Designing a minibinder against ribosomal RNA small subunit methyltransferase G

Our target was ribosomal RNA small subunit methyltransferase G from Actinomycetes, an enzyme that methylates a guanine in 16S ribosomal RNA. The binding site spread mainly across loops and helices, mixing arginines, exposed backbone and small hydrophobic patches.

Here is the target sequence: MFEDRLPVIRRYADLLAGPGTQRGLLGPREVERIWDRHLLNCGVLAPAIAARSTVCDVGSGAGLPGIVVAIARPDLRLTLLEPLLRRAEFLSEAVDVLELSNVEVVRSRAEDHSGAYDVVTARAVAPLSRLARVALGLCRPGGSVLAMKGERAAAELDEARPELAKLGVVESAIERLGEGLVPIPTTVVRLVAGEPKRRRPPGQGRNRRGGSGSARGV

The starting binder was a helical protein of 93 residues: SLDELLKIQVLDNFDDVLEGKELAKDSKDKEEALDIVTMLFNEFSNAFLDYYDYLKEQIEETGDKYYTEQLNKVIEKYEELKKIFDDYVKKNS

Computed backbone of the complex, before any changes:
């Protein structure tokens, strides 16, 4: 999974177990589960991301899955998005200590951040439909959202379908990653963003027409 | 020490809820803001339960009044934040 990056991911494990725990980002009982609940569980996302992709990790927290993916895939460009000061400070320190030149930390709410990323990752407990609203706003057309979910992934996807359609999702799937490779396989909901909404001719709700003024996009 | 570690986790997660609530005031997506504040409160509640369980064990094992005093303080912290959270949910749901 990490190969020649194993020393780097071991240093990240130490940061989680020490400063991360000391700052309340990881519970003391989670220290025993860092590898099978956090590092391996997040690491299985790395092969699912196309080469040299730009990736935004929304609500990155202690850096999961974002830092794990960044360590496993030095060819990716990661943005770790975290609005809370104490968490963003930990992320910046971790990126510096691990010398991750492919990672930037942005202290911002997702709704205040602008971007068009190839991939948006999240490991959050928010309902899928609300997570998708934020994450799809950060995807480029044809980009993907990879949402780490639990056993309710299928039910959440079914419940979210009307909202996902309104948000322009053109494909959705549930994927089990790392089955047979890691102790605890990861369930991921993958959403593919469609094209931006097409504009109507200016006679409705705004102005002007005739091959200009109504045009969409730019 | 484990006592200091668990106490810090309660206090830091308490502060995260307050920061999350402050950030929510000018959010354009009130449903998302409520989800985030709720998530932060759940993380605080887990930290509270971990420290609460530890303190109960120490009281039983040692009888030291220090742990009874800490238990009372952390219950007060929980009640303070629960009231703040419930008021926020009531206004924003």
């Amino acid at each position: 999974m990490f190969e020649d990056r194993l020393p780097v991911i071991r240093r990240y494990a130490d940061l989680l177990a020490g400063p991360g725990t000391q700052r309340g980002l990881l519970g003391p009982r989670e220290v025993e589960r860092i590898w099978d609940r956090h590092l391996l569980n997040c690491g299985v996302l790395a092969p699912a991301i196309a080469a040299r992709s730009t990736v935004c990790d929304v609500g990155s927290g202690a850096g999961l899955p974002g830092i794990v993916v960044a360590i496993a895939r030095p060819d990716l460009r990661l943005t770790l998005l975290e609005p809370l000061l104490r968490r963003a400070e930990f992320l910046s320190e971790a990126v510096d200590v691990l010398e991750l030149s492919n990672v930037e930390v942005v202290r911002s709410r997702a709704e205040d951040h602008s971007g068009a990323y190839d991939v948006v990752t999240a490991r959050a407990v928010a309902p899928l439909s609300r997570l998708a609203r934020v994450a799809l706003g950060l995807c480029r057309p044809g980009g993907s959202v990879l949402a780490m979910k639990g056993e309710r992934a299928a039910a959440e996807l079914d419940e979210a379908r009307p909202e996902l359609a309104k948000l322009g999702v053109v494909e959705s799937a549930i994927e089990r990653l790392g089955e047979g490779l890691v102790p605890i396989p990861t369930t991921v909901v993958r959403l593919v963003a469609g094209e931006p909404k097409r504009r109507r001719p200016p006679g409705q709700g705004r102005n002007r027409r005739g091959g200009s003024g109504s045009a969409r996009g730019v | 020490s484990l006592d200091e570690l668990l106490k810090i986790q309660v206090l830091d997660n308490f502060d995260d809820v307050l920061e999350g609530k402050e950030l929510a005031k000018d959010s354009k997506d009130k449903e998302e803001a409520l989800d985030i504040v709720t998530m932060l409160f759940n993380e605080f509640s887990n930290a509270f339960l971990d420290y609460y369980d530890y303190l109960k064990e120490q009281i039983e094992e040692t009888g030291d009044k220090y742990y009874t005093e800490q238990l009372n303080k952390v219950i007060e912290k929980y009640e303070e934040l629960k009231k703040i959270f419930d008021d926020y949910v009531k206004k924003n749901s």

Every structure and change in binding described here was computed, and however plausible, none was measured.

In the starting model, the binder's first helix ran from the target's Thr21 to Pro28 segment across to target Leu84 and its neighbours. The following loop met target Arg109, Glu111 and Arg133, and the second helix returned past target Arg130, Val125 and Arg87. Each mutant was made from, and compared with, the best design so far, which I will call the template.

We begin with Q9M, which was expected to reduce affinity sharply. Gln9, in the binder's first helix, had hydrogen-bonded to the backbone of target Thr21 and Leu26 while resting against Gly24 and Pro28. With methionine, the binder could not be placed reliably. Methionine has a similar length but no amide, so the missing hydrogen bonds were a likely cause.

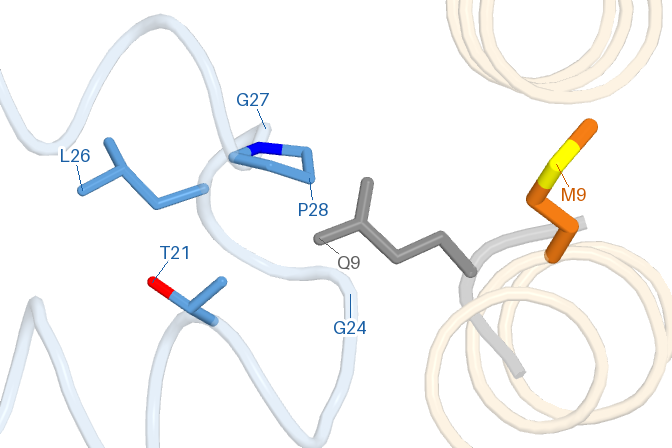
Q9M, laid onto the template's pose near target Thr21, Leu26 and Pro28, with the old side chain gray, the new one orange and target residues blue. Dashes in these pictures mark polar contacts in a single prediction; only those that persist from model to model count as bonds in the text.

In the second helix, L40D also brought a large predicted loss of affinity. Binder Leu40 had sat against target Leu84, and the mutant had no dependable binding pose. Putting a charge against a leucine probably cost both the hydrophobic contact and some of the water that a carboxylate needs around it.

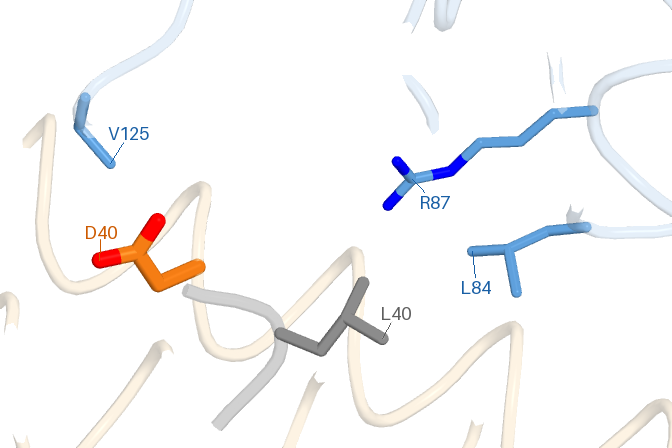
L40D, with target Leu84, Arg87 and Val125.

K28E, in the loop between those helices, was expected to reduce affinity. Binder Lys28 had hydrogen-bonded through its backbone to target Glu111, whereas the mutant's placement was uncertain. Glutamate could make the same backbone bond, so perhaps what mattered was losing a positive side chain near an acidic target residue.

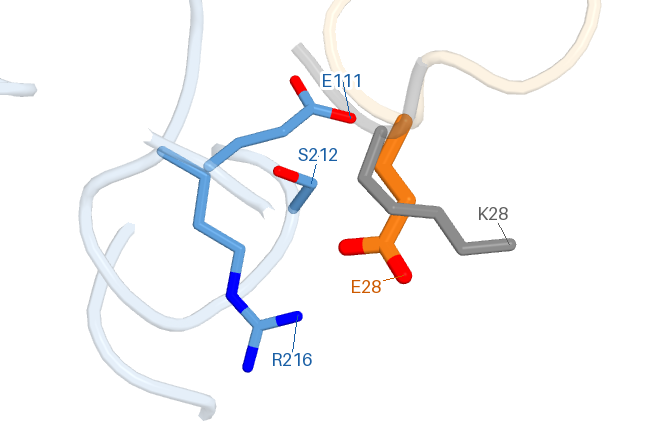
K28E, with target Glu111, Ser212 and Arg216.

Predicted affinity fell steeply with E19M. From the first helix, binder Glu19 had done three jobs: it lay against target Leu84, hydrogen-bonded to the backbone of Leu85 and formed a salt bridge with Arg107. Methionine could offer only the first, which may explain why no convincing complex emerged.

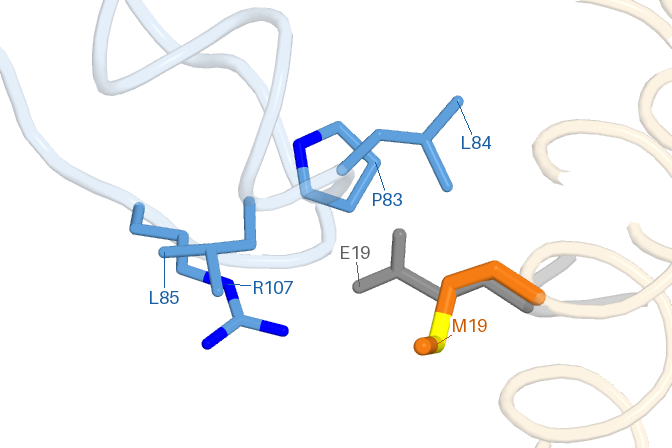
E19M, with target Leu84, Leu85 and Arg107.

D50E, in the second helix, was expected to enhance affinity greatly. Binder Asp50 had no consistent target contact, while glutamate, one carbon longer, just grazed target Gly27 and Arg29. Elsewhere, binder Glu57 gained a salt bridge to target Arg29, and binder Gln9 moved a hydrogen bond from the target's Leu26 backbone to that of Gly27, losing touch with Pro28. Extending an acid toward an arginine plausibly helped, although such light contact hardly explains the size of the gain. This mutant became the template.

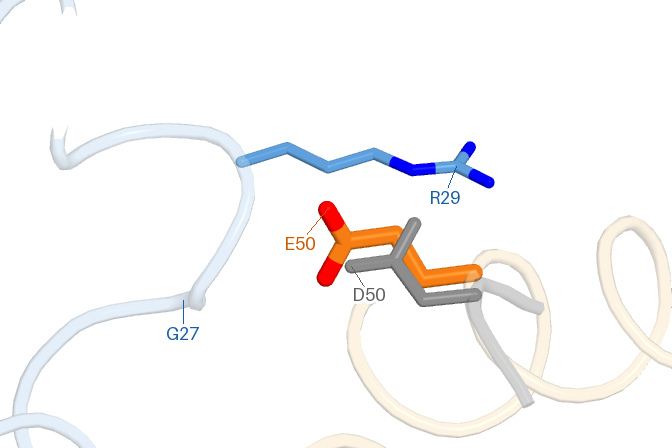
D50E, with target Gly27 and Arg29.

The same lengthening in the first helix, D16E, was expected to reduce affinity. Binder Asp16 had formed salt bridges with target Arg86 and Arg87 while touching Leu84. Glutamate kept both bridges but leaned on the arginines instead of the leucine. Binder Leu5, Gln9 and Glu57 also each lost a contact, suggesting that the extra length disturbed the fit further away.

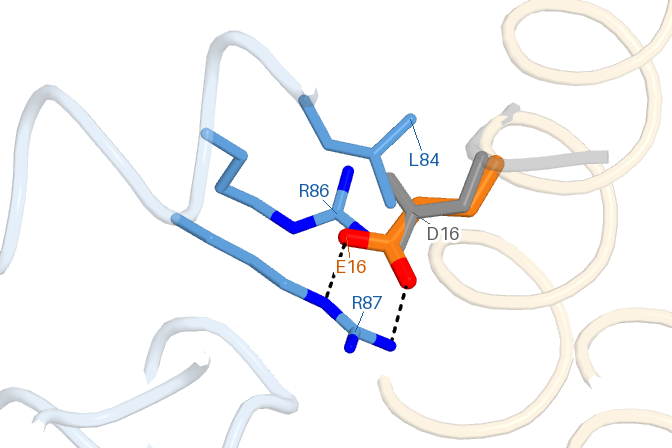
D16E, with target Leu84, Arg86 and Arg87.

Near the start of that helix, L5I lowered the predicted affinity. In the template, binder Leu5 rested on target Gln22 and Pro28, but isoleucine found no lasting partner. Binder Gln9 rearranged its contacts, and binder Glu57 lost its salt bridge. Isoleucine branches closer to the backbone, so it probably had the wrong shape to cover this surface.

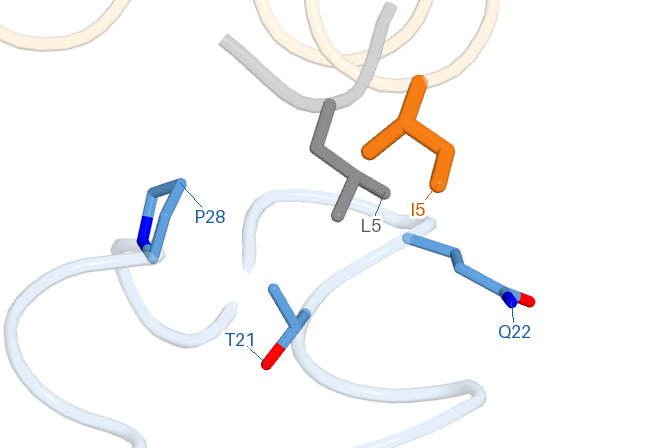
L5I, with target Thr21, Gln22 and Pro28.

N13Y was expected to leave affinity about the same. In this template, Asn13 of the binder's first helix only brushed target Gly24, Arg86 and Arg87. Tyrosine made a hydrogen bond to the Gly24 backbone, and binder Glu50 settled against target Arg29. There was evidently room for a ring, but the added contacts brought no clear advantage, and the template kept asparagine.

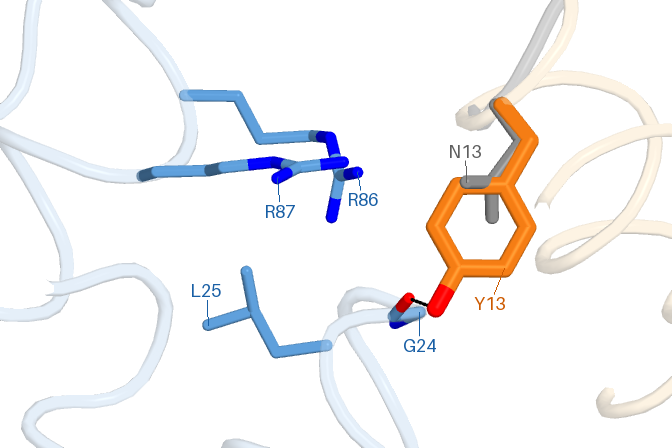
N13Y, with target Gly24, Arg86 and Arg87.

Next door, D12E was expected to enhance affinity. Binder Asp12 had touched target Arg86, and glutamate kept that contact while adding a salt bridge, although binder Gln9 lost its hydrogen bond to target Gly27. The longer side chain seemed to meet the arginine better, but this comparison alone could not separate reach from charge pairing. The template now carried D12E along with D50E.

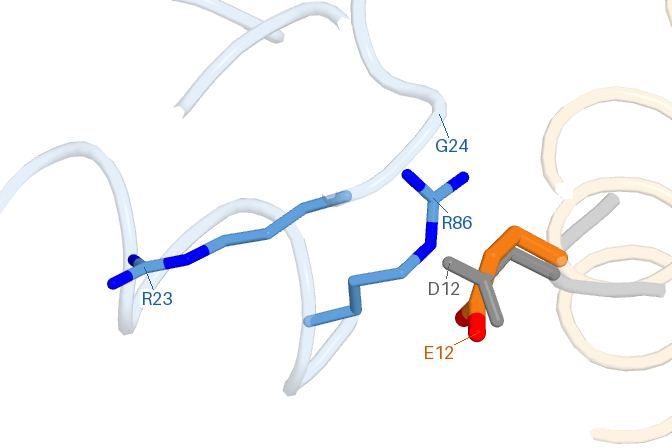
D12E, with target Arg23, Gly24 and Arg86.

For E19D, the prediction was a large reduction in affinity. Unlike binder Glu19, aspartate reached neither the backbone of target Leu85 nor Arg107, and it scarcely met Leu84. The binder shifted, and its Asp26 lost a salt bridge to target Arg109. Charge alone was apparently insufficient here, because the carboxylate had to sit at the right distance from the helix.

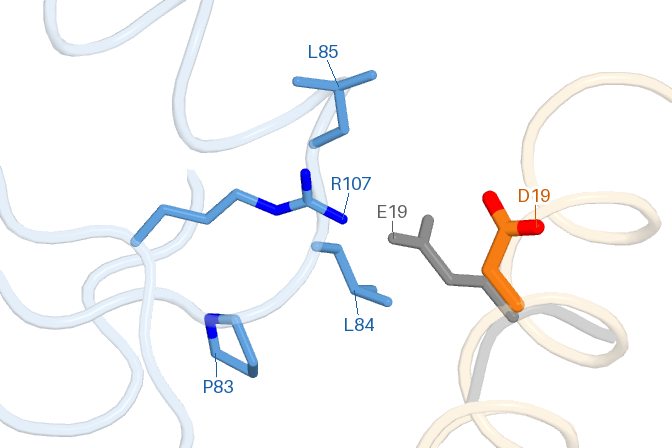
E19D, with target Leu84, Leu85 and Arg107.

L40W was expected to reduce affinity severely. Where binder Leu40 had fitted against target Leu84, tryptophan left the binding pose in doubt. It is hydrophobic, but probably too bulky for the space. Together with the aspartate mutant, this suggested a need for a nonpolar side chain of moderate size.

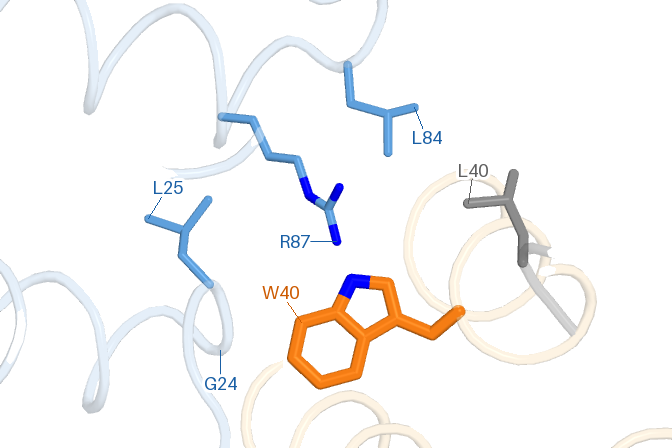
L40W, with target Leu25, Leu84 and Arg87.

With E57A, in the second helix, predicted affinity hardly moved. Alanine gave up the salt bridge from binder Glu57 to target Arg29, but binder Glu50 took over that pairing, and binder Gln9 regained its hydrogen bond to target Leu26. One acid seemed able to stand in for the other. The mutation was not carried forward.

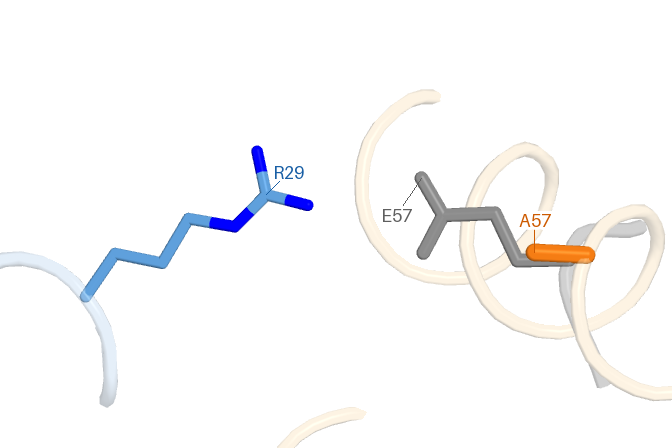
E57A, with target Arg29.

A charge reversal, E12K, was likewise expected to make little difference to affinity. Lysine lost the salt bridge that binder Glu12 made with target Arg86 but still lay against that residue, while binder Ile8 lost contact with target Arg23. This suggested that the benefit at position 12 owed more to a long side chain lying along the arginine than to its charge. Glutamate stayed in the template.

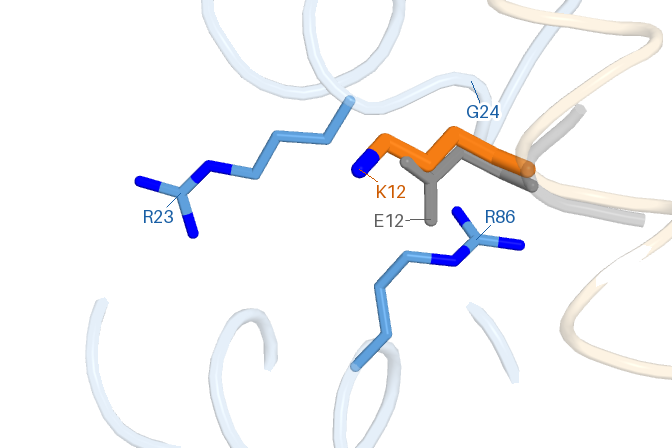
E12K, with target Arg23, Gly24 and Arg86.

Back in the loop, K28S was expected to reduce affinity greatly. Serine preserved the backbone hydrogen bond to target Glu111, while binder Asp26 exchanged its salt bridge with target Arg109 for a backbone hydrogen bond. Both replacements of Lys28 removed a positive charge from an acidic loop, which may have unsettled it, but the contacts did not fully account for so large an effect.

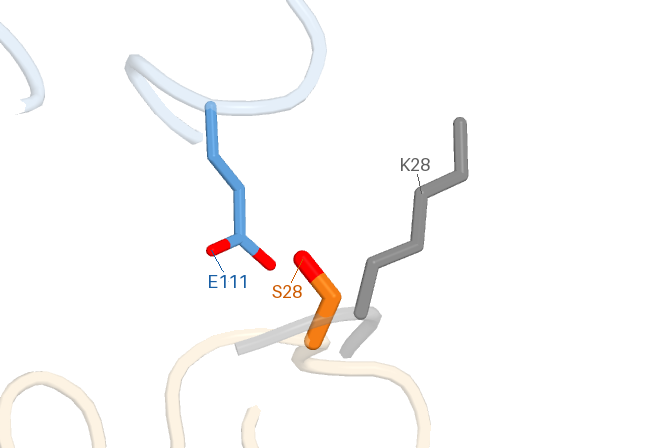
K28S, with target Glu111.

A steep drop in predicted affinity followed E19P. The binder had no trustworthy pose, and proline could not supply the bonds from Glu19 to target Leu85 and Arg107. It also tends to distort helices, though the methionine and aspartate mutants suggested that losing those bonds was damaging enough.

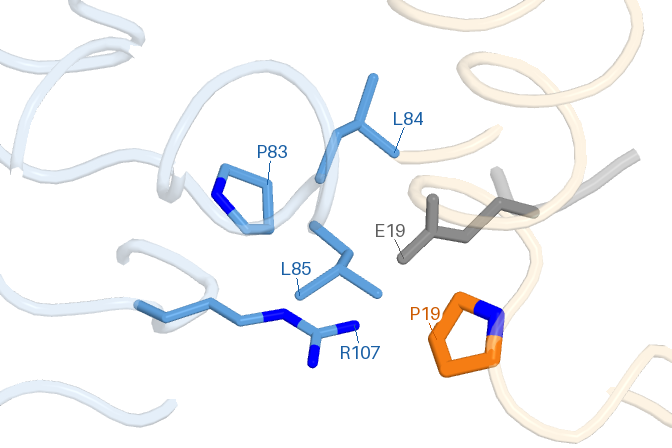
E19P, laid onto the template's pose near target Leu84, Leu85 and Arg107.

F85Y, in the binder's third helix, left the expected affinity essentially unchanged. Neither ring made a lasting contact with the target, so the added hydroxyl presumably had nothing to offer the interface. The template retained phenylalanine.

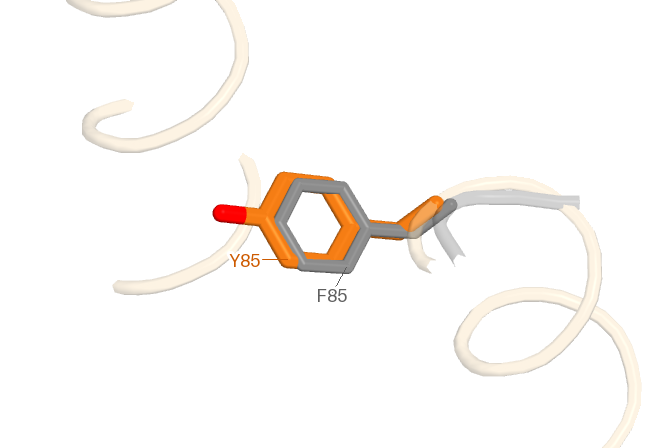
F85Y, with no target residue close enough to be drawn.

E12I was expected to reduce affinity. Binder Glu12 had engaged target Arg86, whereas isoleucine lay against Arg23 and Gly24. Binder Ile8 lost its contact with target Arg23, and new contacts from binder Gln9 did not make up the difference. Both glutamate and lysine had stayed alongside Arg86, so a shorter, branched side chain appeared less suited to this position.

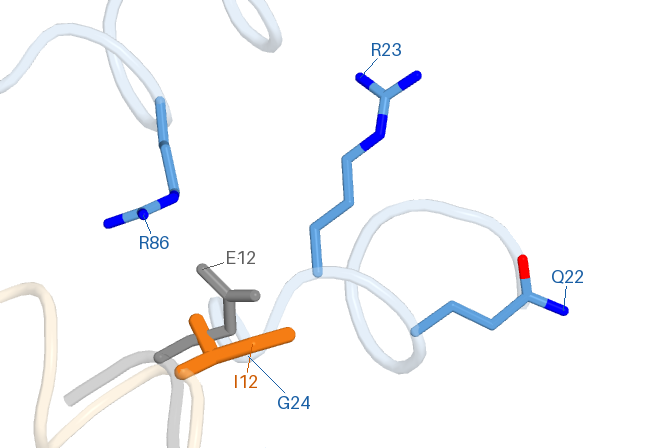
E12I, with target Arg23, Gly24 and Arg86.

Early in the second helix, E32Y was expected to enhance affinity. Binder Glu32 had touched target Val134 but sat close to the like charge of target Glu111. Tyrosine spread across target Val125, Ala126, Arg130, Leu131 and Val134. Further away, binder Gln9 recovered its hydrogen bonds to target Thr21 and Leu26 and its contact with Pro28. Relieving repulsion and covering a largely nonpolar patch may both have contributed, and the mutation was kept.

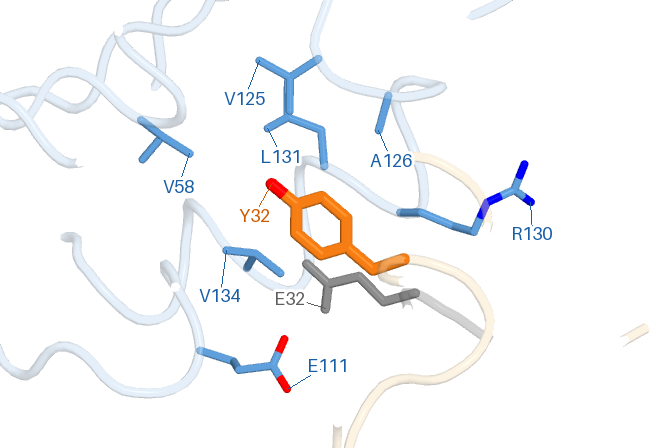
E32Y, with target Glu111, Val125, Ala126, Arg130, Leu131 and Val134.

The best design overall therefore combined D12E, E32Y and D50E. Its interface was modelled with confidence, and it was expected to bind far more strongly than the starting design.

Here is its sequence: SLDELLKIQVLENFDDVLEGKELAKDSKDKEYALDIVTMLFNEFSNAFLEYYDYLKEQIEETGDKYYTEQLNKVIEKYEELKKIFDDYVKKNS

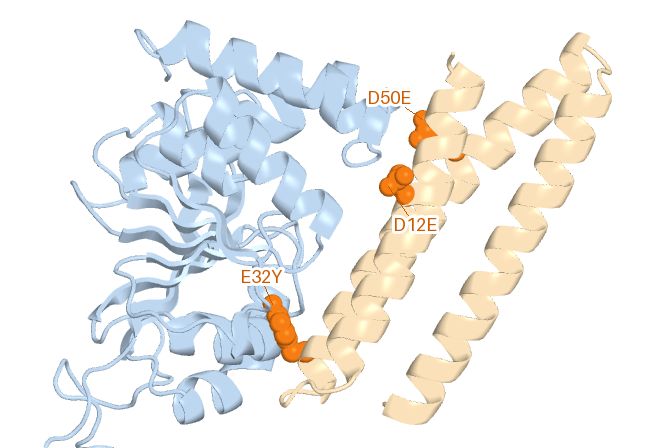
The final complex, with the target pale blue, the binder pale orange and the side chains from D12E, E32Y and D50E as orange spheres.

So what does this target want from a binder? Along the binder's first helix, the predictions favored precise reach: Gln9 for the backbone of target Thr21 and Leu26, a short acid at Asp16 for target Arg86 and Arg87, and a longer one at Glu19 for target Leu85 and Arg107. They preferred a long, flexible side chain of either charge at binder position 12, lysine at 28 for less certain reasons, and glutamate at 50 facing target Arg29.

For the nonpolar contacts, they favored binder Leu5 against target Pro28, binder Leu40 against target Leu84, and binder Tyr32 on the patch around target Val125 and Leu131. Binder positions 13, 57 and 85 each tolerated the one replacement tried. The predictions argued against removing the polar groups at 9 and 19, putting charge or bulk at 40, and placing acids at 28 or 32 near target Glu111. They also gave little reason to assume that a conservative swap is harmless, since a single carbon added, removed or moved was enough to change the expected affinity.